Substitutions in a minibinder against a CBM6 domain-containing protein

The target, from an Actinomycetes CBM6 domain-containing protein: MINHTPANGGKTVGNIENGDWISFTPYVLGNAKNFTARVSSAGAGGTLEIRSGSPTGRLLGTVTVPVTGDWETFQDVKTTLTKPPTGTTTLSLVFKGGAGALFDVDDFTIGTG

The starting 80-residue binder: GYTYTTPLYEVDEKEKDLPKYLLKLFKKALKKAKEKKIKVKGDELKGLPAKDENGKPVTIYLNLDKKKKWIFAVETKKKN

The two are predicted to dock like this:
Amino acid sequence: MINHTPANGGKTVGNIENGDWISFTPYVLGNAKNFTARVSSAGAGGTLEIRSGSPTGRLLGTVTVPVTGDWETFQDVKTTLTKPPTGTTTLSLVFKGGAGALFDVDDFTIGTG
Amino acid sequence: GYTYTTPLYEVDEKEKDLPKYLLKLFKKALKKAKEKKIKVKGDELKGLPAKDENGKPVTIYLNLDKKKKWIFAVETKKKN
């Protein structure tokens, strides 16, 4: 039933399980300093890895996604990014955790300064 | 500096509950994906320049998830 509309919500990425990933190409990280994801979990929680180049590429950062108690309780999780490439790359978000559903992602934000 | 926020939408091809401007962007991206024969996991539509409802530039992305779901994304840029 839950639909998230743009600007004030929308459909989140759900059914995330260990080893799933999404990529964005082309992507320019440039002077990126930090990464924040808006997440929720009534599942296992887990980690979100931020990688450059491919889903197995260089690790730029990791955020821990806690169990928030239900799929509609969202919070921000944030990390700094380590030496992102200056040119064009693929940004890959890789999801890791235990068995079953891990967490939902509503959006992410990258800040440069 | 800049802030880049990217909402994510997990949708199927018959999606019609998105706001009108996003639905237009999704349909544009989906049409391009079909022209490029994007059909397996790991396939993605290369980011497309587009405009939001106010004419501001955005970049749209479309990923094919496992099992016929699309992850539609709209990156917006904001100067601090």

The binder's first strand paired with the target's Asp106 to Thr112 stretch through backbone hydrogen bonds. Alongside, the target offered a hydrophobic patch of Val13, Ile22, Phe24, Val105 and Phe108, bordered by Lys11, Asp20 and the Thr25 to Tyr27 loop. All structures and binding effects here were computed, not measured. Each candidate was made from, and compared with, the best design so far, called the baseline.

1. Gly1Ser/Leu22Pro/Lys37Asp/Tyr61Ala changed three residues with little or no target contact, plus Tyr61, which lay against target Phe24, Thr25 and Tyr27 and hydrogen-bonded to Pro26. The prediction: a worse binder. Ala61 lost those contacts, probably for lack of reach, and replacing Leu22 may have unsettled the binder's helix.

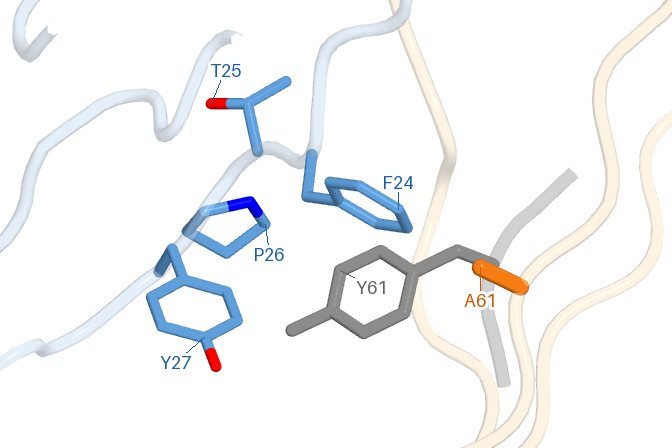
Tyr61Ala, with the old side chain gray, the new one orange, and target Phe24, Thr25, Pro26 and Tyr27 blue. Each close-up shows one of several predicted models, with close polar atoms joined by dashes; the description keeps to bonds found in a majority of the models.

2. Tyr2Phe/Tyr9Arg/Glu15Ala/Lys46Val altered residues that, respectively, hydrogen-bonded to target Thr112, grazed His4 and Lys11, formed a salt bridge with Lys11, and rested on Pro26. With these substitutions, the binder was expected to bind far less tightly. No reliable complex emerged, but removing an acid and adding a base near target Lys11 was plausibly unfavorable.

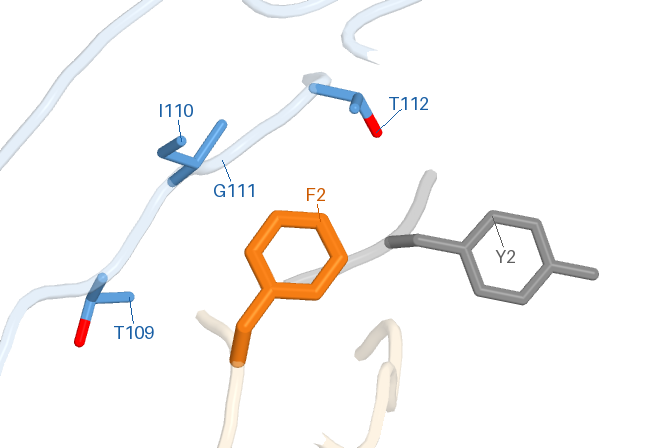
Tyr2Phe laid onto the baseline's pose, beside target Thr109 to Thr112.

3. Lys66Glu/Ala73Val replaced the salt-bridge partner of target Asp20 and a small residue touching target Phe24. All told, the variant was predicted to bind far more weakly. Its placement was uncertain; charge repulsion or crowding by the larger valine could have been responsible.

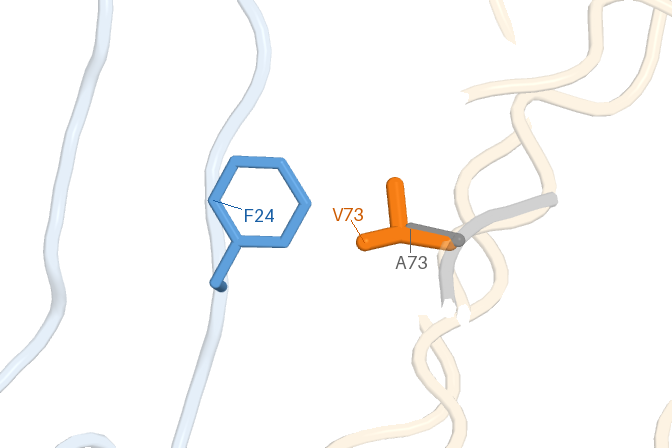
Ala73Val laid onto the baseline's pose, beside target Phe24.

4. Pro7Tyr/Lys37Asn/Glu44Pro/Ile71Val came next. Pro7 had brushed target Asp106 and Asp107, Lys37 had no steady contact, Glu44 had touched target Ser23 and hydrogen-bonded to Thr25, and Ile71 had met target Val13. The set was worth a look, because it improved predicted binding, and it became the baseline. Tyr7 lay against target Asn8 and Asp107, Pro44 kept only Ser23, and binder Val71, Leu8 and Asn63 all reached target Ile22. Closer packing may have outweighed the lost hydrogen bonds, though no substitution could be credited alone.

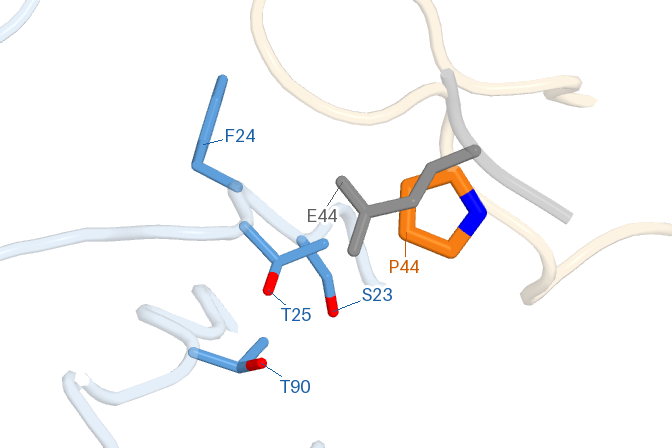
Glu44Pro beside target Ser23, Phe24 and Thr25.

5. Glu35Leu/Asp43Glu changed a helix residue and a loop residue, neither in steady contact with the target. The prediction: a better binder, carried forward as the baseline. Neither new side chain engaged the target, so any effect was presumably indirect. Binder Tyr61 regained its hold on target Thr25 and Pro26, and binder Glu10 traded a hydrogen bond to target Gly14 for backbone pairing with Lys11.

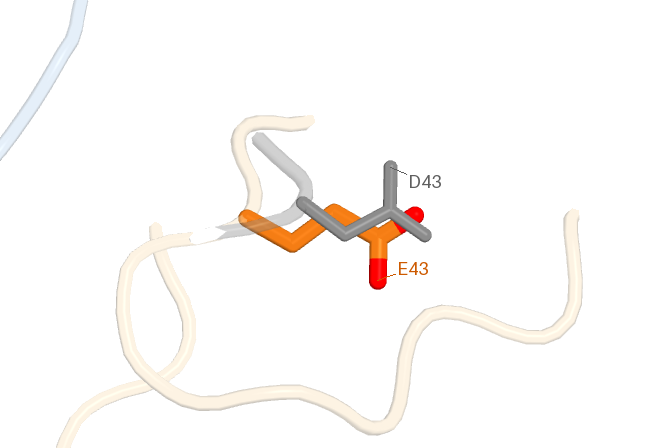
Asp43Glu, with no target residue close enough to draw.

6. Leu8Tyr/Leu18Gln/Pro44Asp/Glu75Ile replaced the leucine nestled among target Val13, Phe24, Val105 and Phe108, along with residues that grazed target Lys11, touched Ser23 and hydrogen-bonded to Tyr27. With these changes, the binder was expected to bind far less tightly. It could not be placed reliably. One possibility was that a bulkier, more polar tyrosine did not fit the hydrophobic patch.

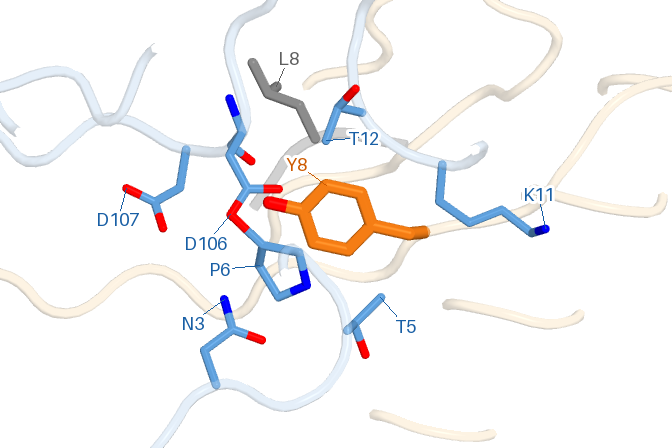
Leu8Tyr laid onto the baseline's pose, near target Lys11, Thr12, Asp106 and Asp107.

7. Tyr2His/Leu22Ser changed a residue whose backbone bonded to target Thr112 and a helix leucine outside the interface. All told, the variant was predicted to bind far more weakly. His2 kept the backbone bonds, but binder Glu15 and Lys41 lost their salt bridges to target Lys11 and Asp20. Leu22 may have supported the fold that positioned those loops.

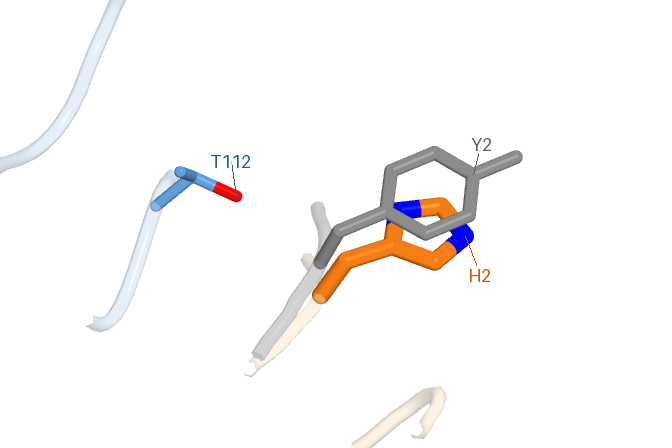
Tyr2His beside target Thr112.

8. Tyr61Arg/Asn63Asp altered neighbors on the binder's third strand. Tyr61 had contacted target Phe24, Thr25 and Pro26, while Asn63 had touched target Ile22 and hydrogen-bonded to the Ser23 backbone. The pair merited a look, because it impaired predicted binding. Arg61 kept target Phe24 and Pro26, but Asp63 disengaged, perhaps because aspartate lacks asparagine's hydrogen-bond donor.

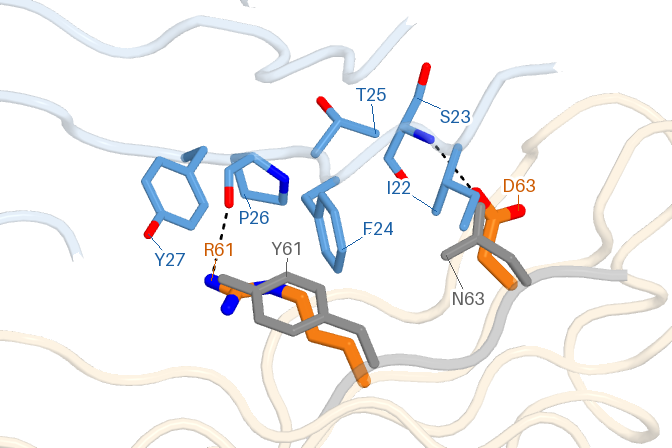
Tyr61Arg/Asn63Asp beside target Ile22 to Tyr27.

9. Tyr61Arg/Lys68Gly replaced the same tyrosine over target Phe24 and a loop lysine with no steady contact. The prediction: a worse binder. Arg61 touched target Phe24 and Tyr27 and bonded to Pro26, but binder Gly47 lost its backbone bond to target Thr25. Either the arginine or a loop loosened by glycine could have contributed.

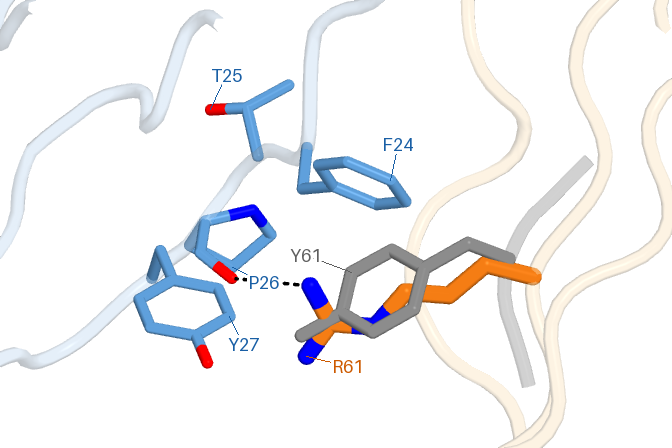
Tyr61Arg beside target Phe24 to Tyr27.

10. Tyr2Phe/Leu22Arg/Lys41Met/Asn63Glu changed the backbone partner of target Thr112, the helix leucine, a lysine paired with target Asp20, and the asparagine bonded to target Ser23. With this set, the binder was expected to bind far less tightly. Phe2 preserved the backbone bonds, Met41 lost the salt bridge, and Glu63 touched target Ser23 and Phe24 without hydrogen bonding. The missing polar contacts and a less stable helix were both plausible causes.

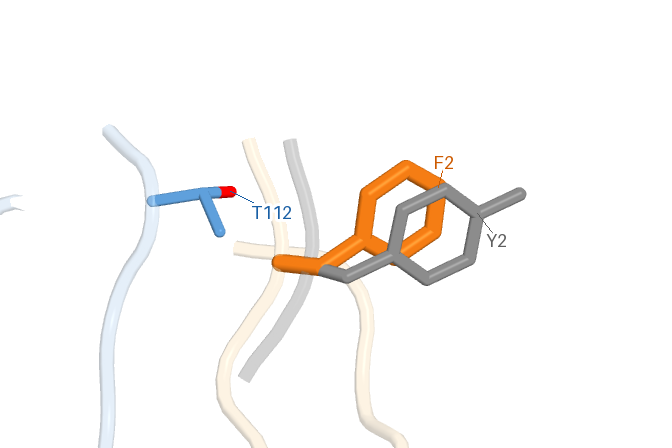
Tyr2Phe beside target Thr112.

11. Glu10Asp/Glu15Lys/Pro44Tyr/Glu75Asp altered the glutamates engaging target Lys11, the proline on target Ser23 and the glutamate bonded to target Tyr27. All told, the variant was predicted to bind far more weakly. The binder shifted, with Asp10 meeting target Val13 and Gly14 and Tyr44 staying on Ser23. Lys15 lost contact, probably repelled by target Lys11, and the shorter Asp75 lost its hydrogen bond.

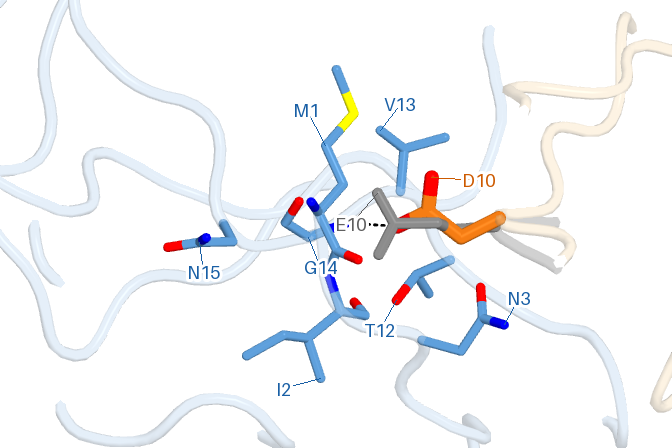
Glu10Asp near target Thr12, Val13, Gly14 and Asn15.

12. Val40Asn/Val71Ile changed a loop valine outside the interface and restored isoleucine where valine had touched target Val13 and Ile22. The pair deserved a look, because it weakened predicted binding. Ile71 touched the same residues and Asn40 none, so the contacts did not explain the result.

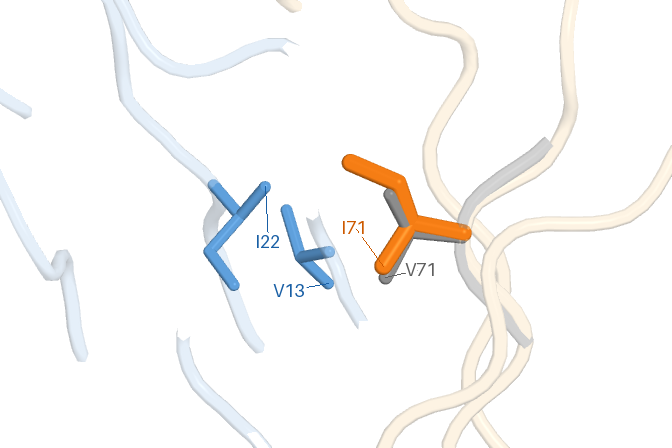
Val71Ile beside target Val13 and Ile22.

13. Asn63Asp/Val71Ile replaced the asparagine bonded to target Ser23 and the valine on target Val13 and Ile22. The prediction: a worse binder. Ile71 kept its contacts, but Asp63 again disengaged, and binder Tyr2 lost its bonds to target Thr112. The missing amide was a likely contributor, though it was not tested alone.

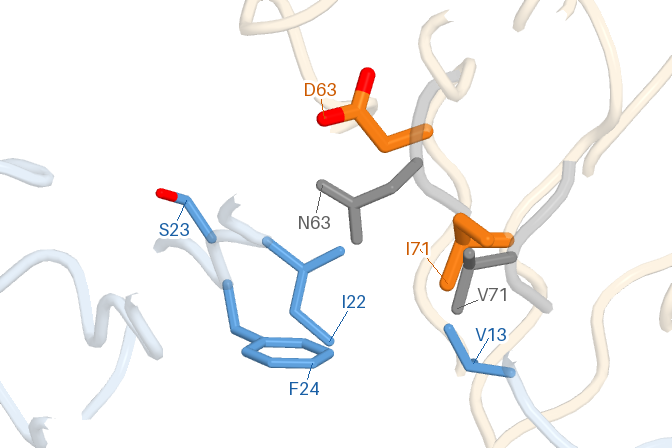
Asn63Asp/Val71Ile beside target Val13, Ile22, Ser23 and Phe24.

14. Glu10Arg/Tyr61Asp/Asp65Val/Val71Ile changed the backbone partner of target Lys11, the tyrosine over target Phe24, an aspartate without steady contact, and the valine on target Val13 and Ile22. With these substitutions, the binder was expected to bind far less tightly. No dependable arrangement was found. A short acid probably suited target Phe24 poorly, and arginine may have repelled target Lys11.

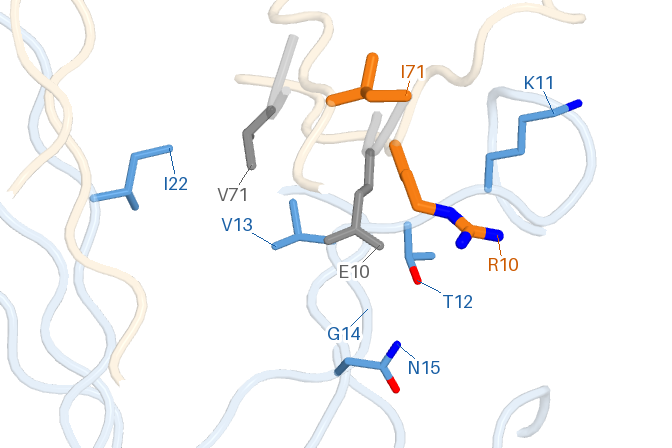
Glu10Arg/Val71Ile near target Lys11, Val13, Gly14 and Ile22.

15. Val40Asn/Tyr61Arg replaced the non-contacting loop valine and the tyrosine on target Phe24, Thr25 and Pro26. All told, the variant was predicted to bind about as strongly as the baseline, which was retained. Arg61 lay against target Phe24 and Tyr27 and hydrogen-bonded to the backbones of Thr25 and Pro26. Its long chain and polar tip could apparently stand in for tyrosine here, although why both substitutions had fared worse in other pairings was unclear.

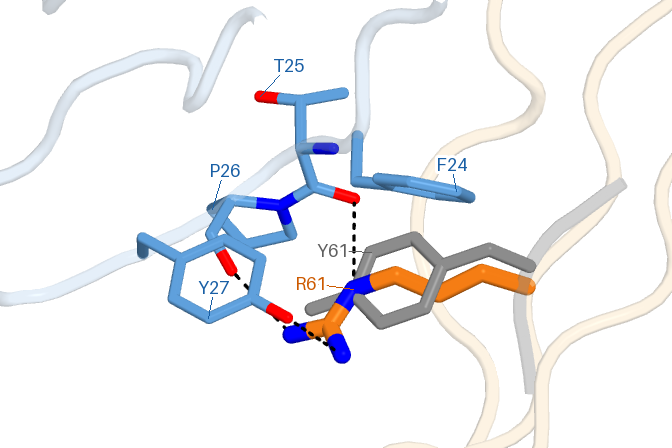
Tyr61Arg beside target Phe24, Thr25, Pro26 and Tyr27.

16. Thr6Ser/Asp17Glu/Leu18Ser/Lys66His altered residues that, respectively, paired with target Phe108, formed a salt bridge with Lys11, grazed Lys11, and formed a salt bridge with Asp20. The set was worth a look, because it greatly impaired predicted binding. Ser6 kept its contacts, and His66 hydrogen-bonded to target Asp20 and touched Trp21. However, salt bridges from binder positions 15, 17 and 66 vanished, suggesting that charge pairing mattered.

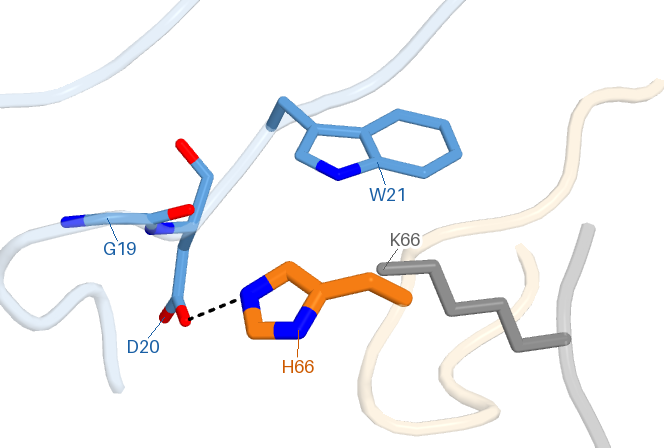
Lys66His, with the baseline laid onto the new pose, beside target Gly19, Asp20 and Trp21.

17. Tyr4Trp/Thr6Tyr/Tyr9Val/Asn63His changed first-strand residues that paired with target Ile110 and Phe108 and touched Lys11, plus the asparagine bonded to target Ser23. The prediction: a far worse binder. The complex was too uncertain to read, but bulkier side chains may have obstructed strand pairing.

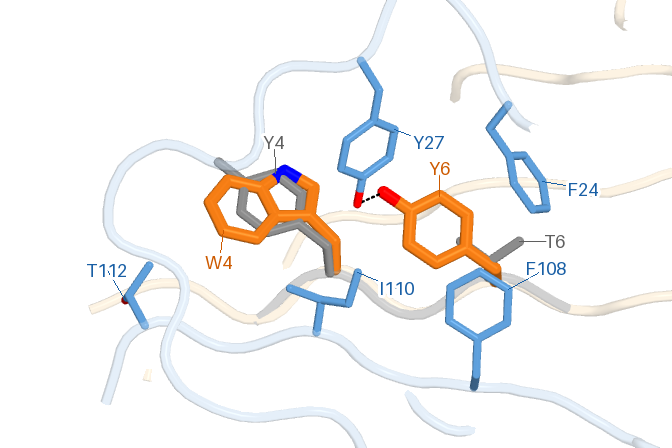
Tyr4Trp/Thr6Tyr near target Phe24, Tyr27, Phe108, Ile110 and Thr112.

The best design overall was candidate 5: GYTYTTYLYEVDEKEKDLPKYLLKLFKKALKKAKLKNIKVKGEPLKGLPAKDENGKPVTIYLNLDKKKKWVFAVETKKKN

It carried Pro7Tyr/Glu35Leu/Lys37Asn/Asp43Glu/Glu44Pro/Ile71Val and was predicted to bind better than the start, with a confidently modelled interface.

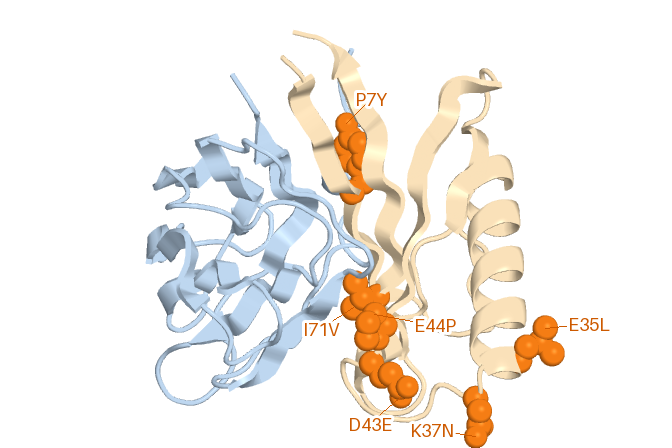
The final complex, with the target pale blue, the binder pale orange, and side chains that differ from the start as orange spheres.

The predictions favored a binder whose positions 2, 4, 6 and 8 paired through their backbones with the target's Asp106 to Thr112 stretch. Binder Leu8 and Val71 supplied aliphatic side chains for the hydrophobic patch. Position 61 suited a large residue able to both pack and hydrogen-bond, with tyrosine safer than arginine. Position 63 suited asparagine's neutral amide, and Glu75 had the length to bond to target Tyr27. Around the rim, the predictions favored complementary charges, with binder Glu15 and Asp17 facing target Lys11, and binder Lys41 and Lys66 facing target Asp20.

They disfavored removing or reversing those charges, acids at binder positions 61 and 63, extra bulk at 4, 6 and 8, and replacing Leu22, even though it made no steady target contact. Because every candidate combined substitutions, these preferences remained inferences.